Designing a nanobody against a DUF3846 domain-containing protein

The target is a DUF3846 domain-containing protein from unclassified Caudoviricetes: MKAILKKVGEEPKVIDIEEGNEPLQKLVGGWIEGVRVAPDIYMWVNEEGIIKNLPLNTITHRGEIEVSRLYGDIVVTGFDQYTRDNKSLTSIQTVMVLAGFNPYAWAQPKSPEKPWKVWRYDA

The starting nanobody, numbered sequentially along its chain: QVQLVETGGGLVQAGGSLRLSCAASGRTFSRFIMAWFRQAPGTEREFVALILPGGSTTYADSVKGRFVISRDNDKNMAYLQMNSLKSEDTAIYYCGAFEYSLGGGLYGDDDDIYWGQGTQVTVSS

In silico complex, binder last:
């Protein structure tokens, strides 16, 4: 299935992964925790990222307000809330994730040492 | 409404170059994220490149360093320069326009995704 890998210090990129939780766990390096950034889009992170002292990777926002900080490598997938399964990202979901849900180029960091900014759209 | 028309596809030998054009009609082109996707027979449509309104670009790993996306907001055009073409690049190439806002946009009331009909690129050895 199509997903997006955002490693700490690297640009997000489209990847192909097998279905299920095990591929996600391998990519984040442990048990996964889901962060909903849009109705059918989840970011998966290591649930022990702070305890394991993983580096800051992503800051999520709602408008101008910082909502959360995400640590370690991140995998982004589609999500079917009816079946509760991960899904391939669609074309629109892929574009929106790669743009950080922000079409204005003012906030997306290009520098590897700065956190990836993501705007939550969970209306 | 936005309508998108791709041109510039065709047959080219491996190692060659093509430039695809995407002409947009309608309003507010400068607010769109423009993207190219491609689809080979028997495969899912795959991401190739995108360009934000402000000019920042992102590429699939398979085309990075060979393809260049650009836009001309004055002419309502997006372009995909394809260099060092390989047989694996053979596909129908689709231009997409994506409107995005902080408060509504693509997840609001309307489906704001616009696709062109596609243009065939065939790379022969």

Every structure and binding outcome here is a computed prediction, not a measurement.

1. Problem: How does G104S affect the predicted favourability of binding? Solution: It is essentially unaffected. In the binder's CDR3, G104 only grazes target Y121, and serine makes no lasting contact. The pose shifts, but there is little here to lose.

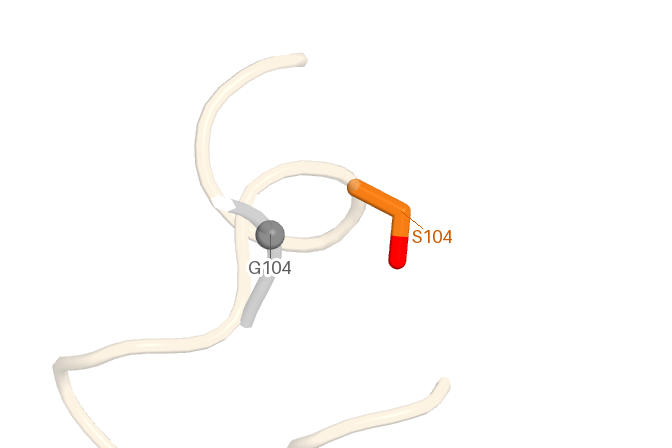
G104S, with the old binder overlaid on the new pose, in gray (old) and orange (new); target residues, blue elsewhere, are too distant to appear. Throughout, dashed lines are the polar contacts of just the one model drawn; some don't hold up in repeat predictions, and the text doesn't count them.

2. Problem: What is the predicted effect of P53L, F98W and L106V on binding? Solution: Negative, strongly so. In the reference, the best design so far, CDR2's P53 has no steady contact, while CDR3's F98 rests on target I92 and V95, and L106 on I92 and M96. Resizing both may spoil this hydrophobic fit, but the variant has no reliable pose to check.

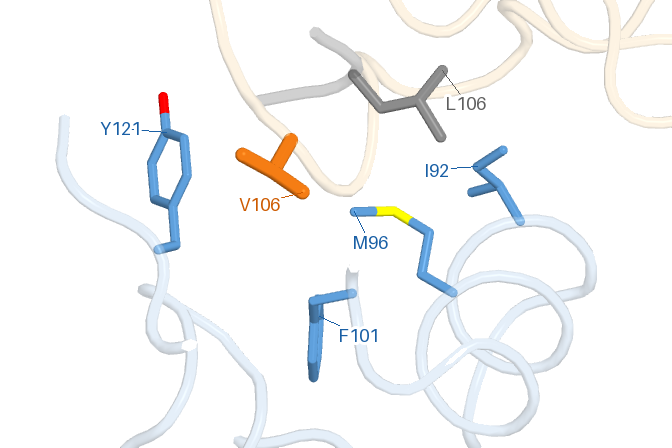
L106V beside target I92, M96, F101 and Y121.

3. Problem: True or false: P53L, F98R and Y107L together cost predicted binding. Solution: True, a great deal is lost. Arginine brings charge to a position facing greasy side chains, and leucine replaces the CDR3 ring lying against target A38, P39, I41 and Y121. Again no dependable pose emerges, and no single mutation can be blamed.

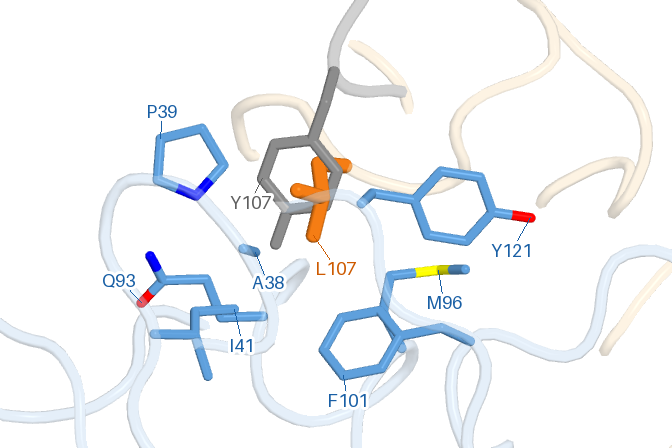
Y107L with target residues including A38, P39, I41 and Y121.

4. Problem: What do S56E, L102F and G105I do to the computed favourability of binding? Solution: It stays about level. CDR2's position 56 gives up a faint touch on target K110, and CDR3's position 102 has no stable contact before or after. I105 newly reaches target M96 and Y121, but the pose moves and binder Y107 leaves target A38, perhaps offsetting that gain.

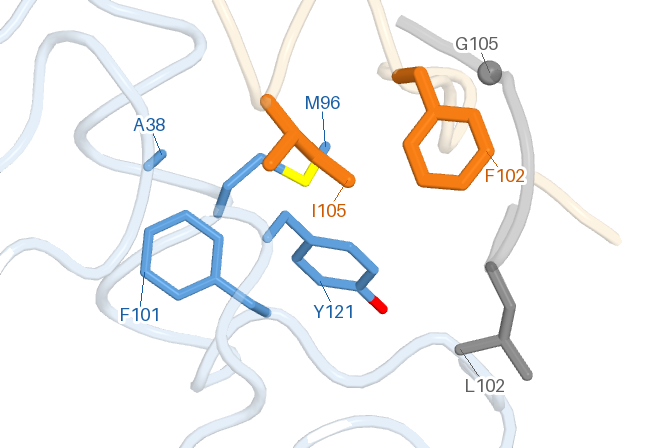
L102F and G105I, overlaid on the new pose, near target A38, M96, F101 and Y121.

5. Problem: How does G104P affect modelled binding? Solution: Neutral. Proline sits against target F101 and Y121, whereas glycine merely brushed Y121. In the shifted pose, binder P53 gains target W106 while binder L106 loses target M96, which looks like an even trade.

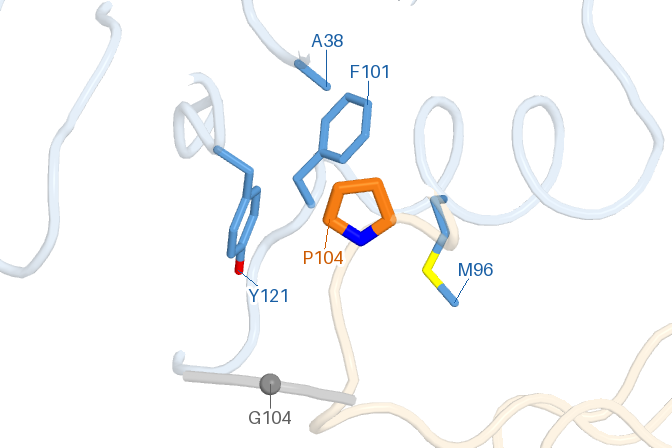
G104P, overlaid on the new pose, near target A38, M96, F101 and Y121.

6. Problem: True or false: T58N weakens predicted binding. Solution: False; it gains binding. This CDR2 position keeps its contact with target L98 and adds a hydrogen bond to the backbone of target P12. Asparagine's amide reaches farther than threonine's hydroxyl, which plausibly explains the gain. The pose also adjusts, with binder P53 meeting target W106 and binder L52 leaving target A105. This variant becomes the reference.

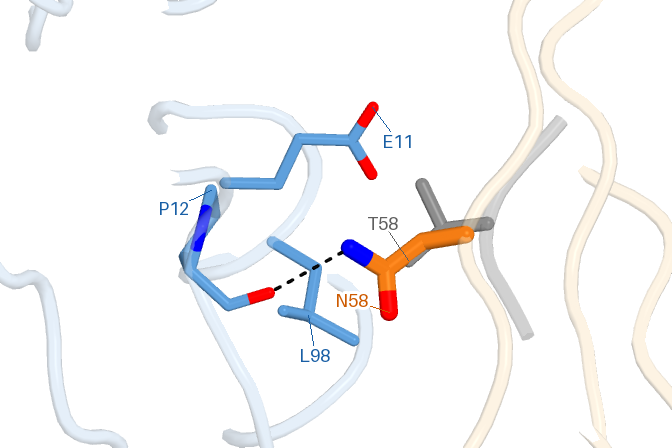
T58N beside target E11, P12 and L98.

7. Problem: How does the predicted favourability of binding respond to Y107L alone? Solution: It hardly moves. In the new reference, binder Y107 lies against target M96 and Y121, and leucine keeps both contacts. A nonpolar side chain seems sufficient here, even without the ring or hydroxyl.

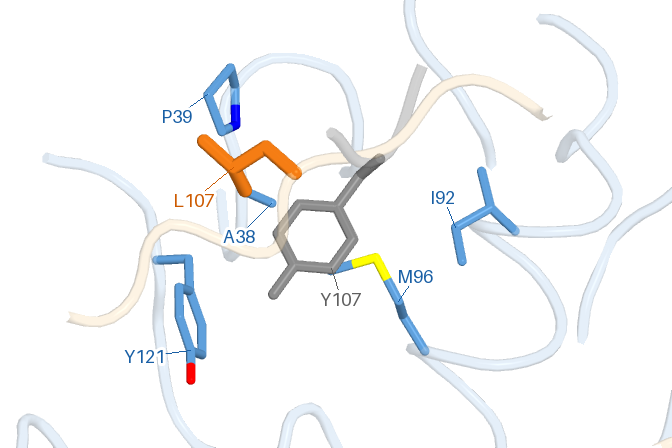
Y107L with target A38, P39, I92, M96 and Y121.

8. Problem: What is the expected effect of L52H on binding? Solution: Negative. CDR2's L52 skims target A99, A107 and Q108, while histidine settles against A99. Binder Y100 gains target F101 and binder L106 gains target Y121, but binder Y107 loses target M96. The contacts do not clearly explain the decline; a polar ring may suit this spot less well than leucine.

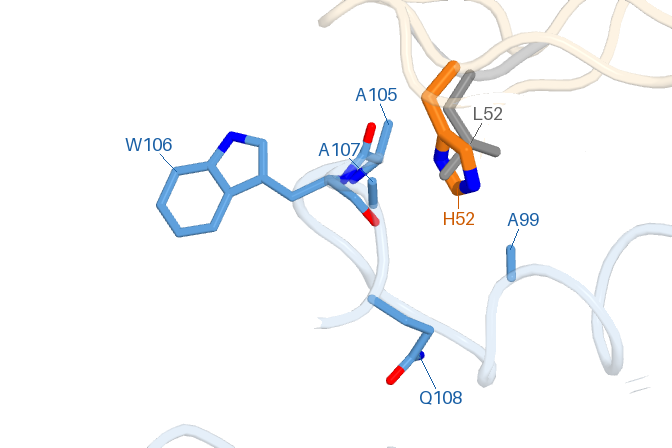
L52H near target A99, A105, W106, A107 and Q108.

9. Problem: True or false: P53F sacrifices some predicted binding. Solution: False; binding is retained. Proline and phenylalanine both lean on target W106, so the larger ring finds no new partner. Binder Y100 adds a hydrogen bond to the backbone of target F101, and binder L106 picks up target A38 and Y121 as binder Y107 releases Y121, without evident benefit.

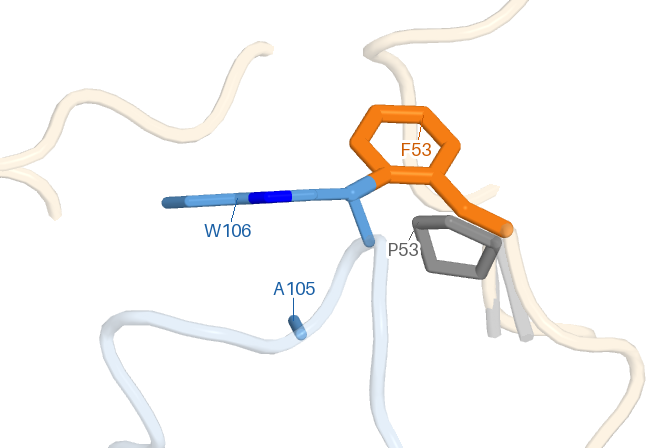
P53F beside target A105 and W106.

10. Problem: How do I33V, L106Y and D109T affect the modelled favourability of binding? Solution: It is about the same. In CDR1, valine preserves isoleucine's contact with target V95. L106 and D109 only brush target I92; T109 makes no steady contact, but Y106 spreads across target A38, P39, D40, I41, M96 and Y121, hydrogen bonding to D40. Binder Y107 loses Y121, so one tyrosine may partly be replacing another.

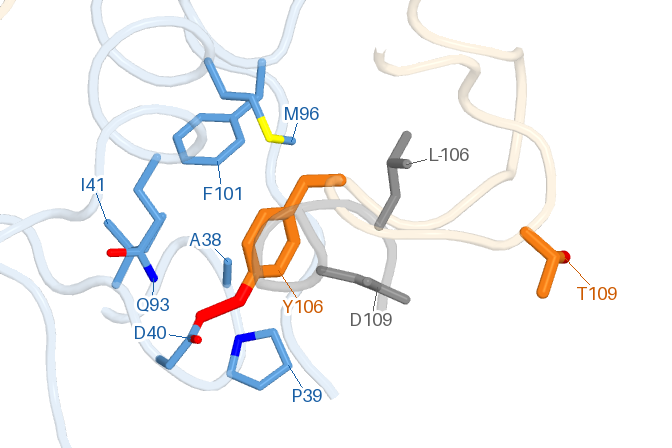
L106Y and D109T, overlaid on the new pose, with target residues including A38, P39, D40, I41 and M96.

11. Problem: What do P53I, G103W and G108F do to predicted binding? Solution: Negative. Position 53 exchanges its hold on target W106 for a glancing touch on target Y104. In CDR3, W103 reaches target K114, and F108 meets M96 where glycine skimmed D40 and I92. The pose shifts and, despite other new contacts, binder I33 leaves target V95, binder Y107 leaves Y121, and binder D61 loses its salt bridge to target K13. The added bulk may displace more useful interactions.

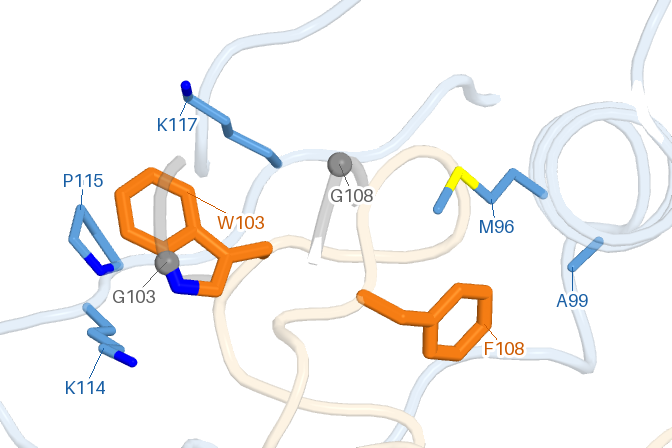
G103W and G108F, overlaid on the new pose, near target M96, A99, K114, P115 and K117.

12. Problem: True or false: L102Y, G103L and Y107L reduce computed binding. Solution: False; it holds steady. Position 102 loses a slight touch on target P103. Binder L103 gains target F101 and Y121, where glycine had no partner, while position 107 swaps target M96 and Y121 for P39. The loop seems to redistribute its hydrophobic contacts.

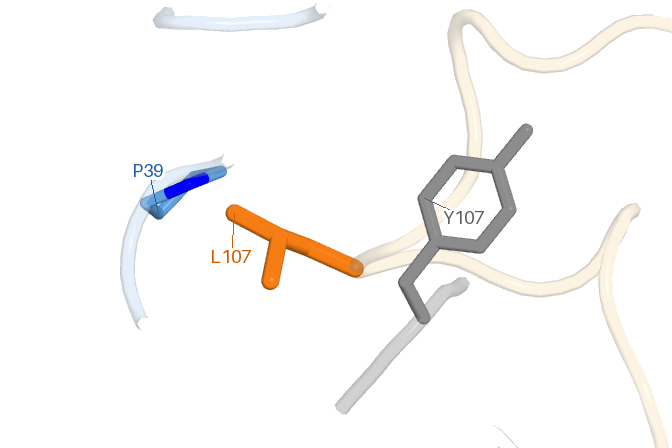
Y107L, overlaid on the new pose, beside target P39.

13. Problem: What happens to the predicted favourability of binding with A35I, G54M and S101F? Solution: It drops sharply. Three small residues with marginal contacts become larger: CDR1's I35 presses on target V95, CDR2's M54 on target W106 and A107, and CDR3's F101 on target P103. Meanwhile, framework F47 loses target T94 and framework W115 loses target S91. The extra volume may unseat the framework from the target helix, though no mutation is tested alone.

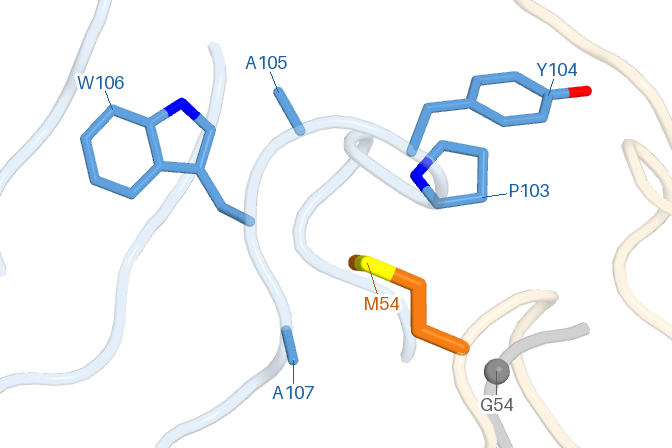
G54M near target P103, Y104, A105, W106 and A107.

14. Problem: How do G103V, G108P and I113A affect expected binding? Solution: Positive. Position 103 still lacks a steady partner. Binder P108 nestles against target I92 and M96, where glycine only skimmed D40 and I92, while shortening I113 loosens its contact with I92. Binder R31 also gains target W106. Proline may steady CDR3 and use space freed by alanine, but the credit belongs to the set. This variant becomes the reference.

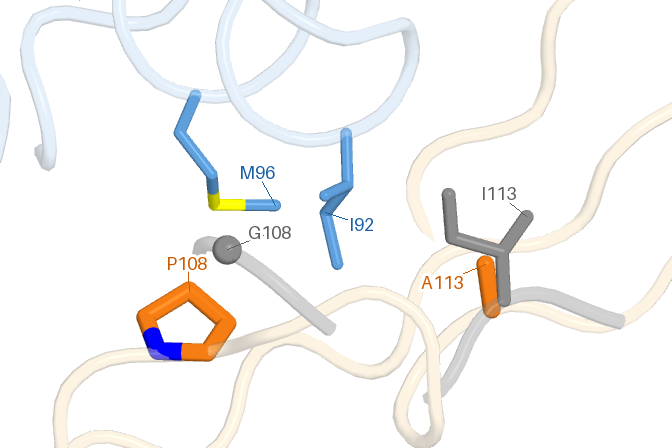
G108P and I113A, overlaid on the new pose, beside target I92 and M96.

15. Problem: True or false: S101R costs the binder some predicted binding. Solution: False; binding is maintained. Neither serine nor arginine at this CDR3 position engages the target consistently, so the charge probably has little to act on. Binder P53 loses target A105 at no apparent cost, and the reference stands.

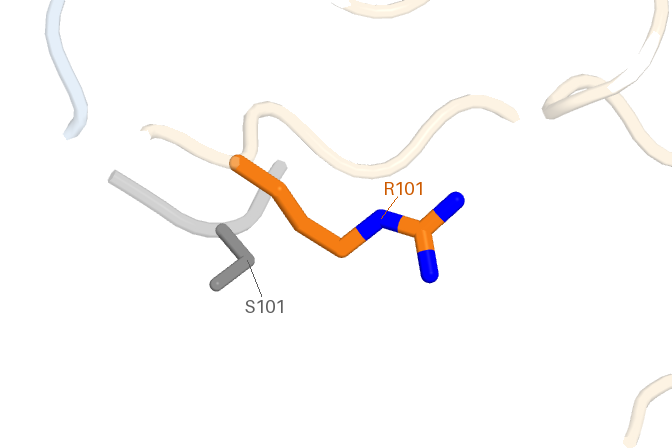
S101R, with no target residue near enough to be drawn.

The best design overall is variant 14, carrying T58N, G103V, G108P and I113A. It is predicted to bind better than the start, with moderate confidence in its modelled interface: QVQLVETGGGLVQAGGSLRLSCAASGRTFSRFIMAWFRQAPGTEREFVALILPGGSTNYADSVKGRFVISRDNDKNMAYLQMNSLKSEDTAIYYCGAFEYSLVGGLYPDDDDAYWGQGTQVTVSS

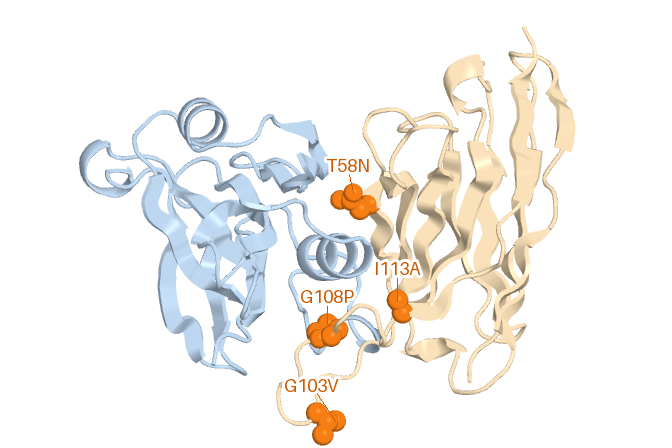
The final complex, with the target pale blue, the binder pale orange and the mutated side chains as orange spheres.

The predictions favor a binder that covers target S91, I92, T94, V95, M96, L98 and A99 with well-fitted hydrophobic side chains. Binder I33, F37, F47, L50, L52, F98, P108 and W115 supply that surface. Beside it, binder Y100 lies along target F101 to P103, binder P53 and R31 meet target W106, and binder Y107 covers the patch around target A38, although leucine is tolerated at 107 in an earlier reference.

At the edges, the models favor polar groups with specific partners: binder N58 with the backbone of target P12, S56 with that of K110, Y100 with that of N102, and D61 with the charge of K13. They argue against histidine at 52, the tested combinations that alter both P53 and F98, and enlarging several small residues in ways that disturb existing contacts. Extra contacts alone often leave predicted binding no better.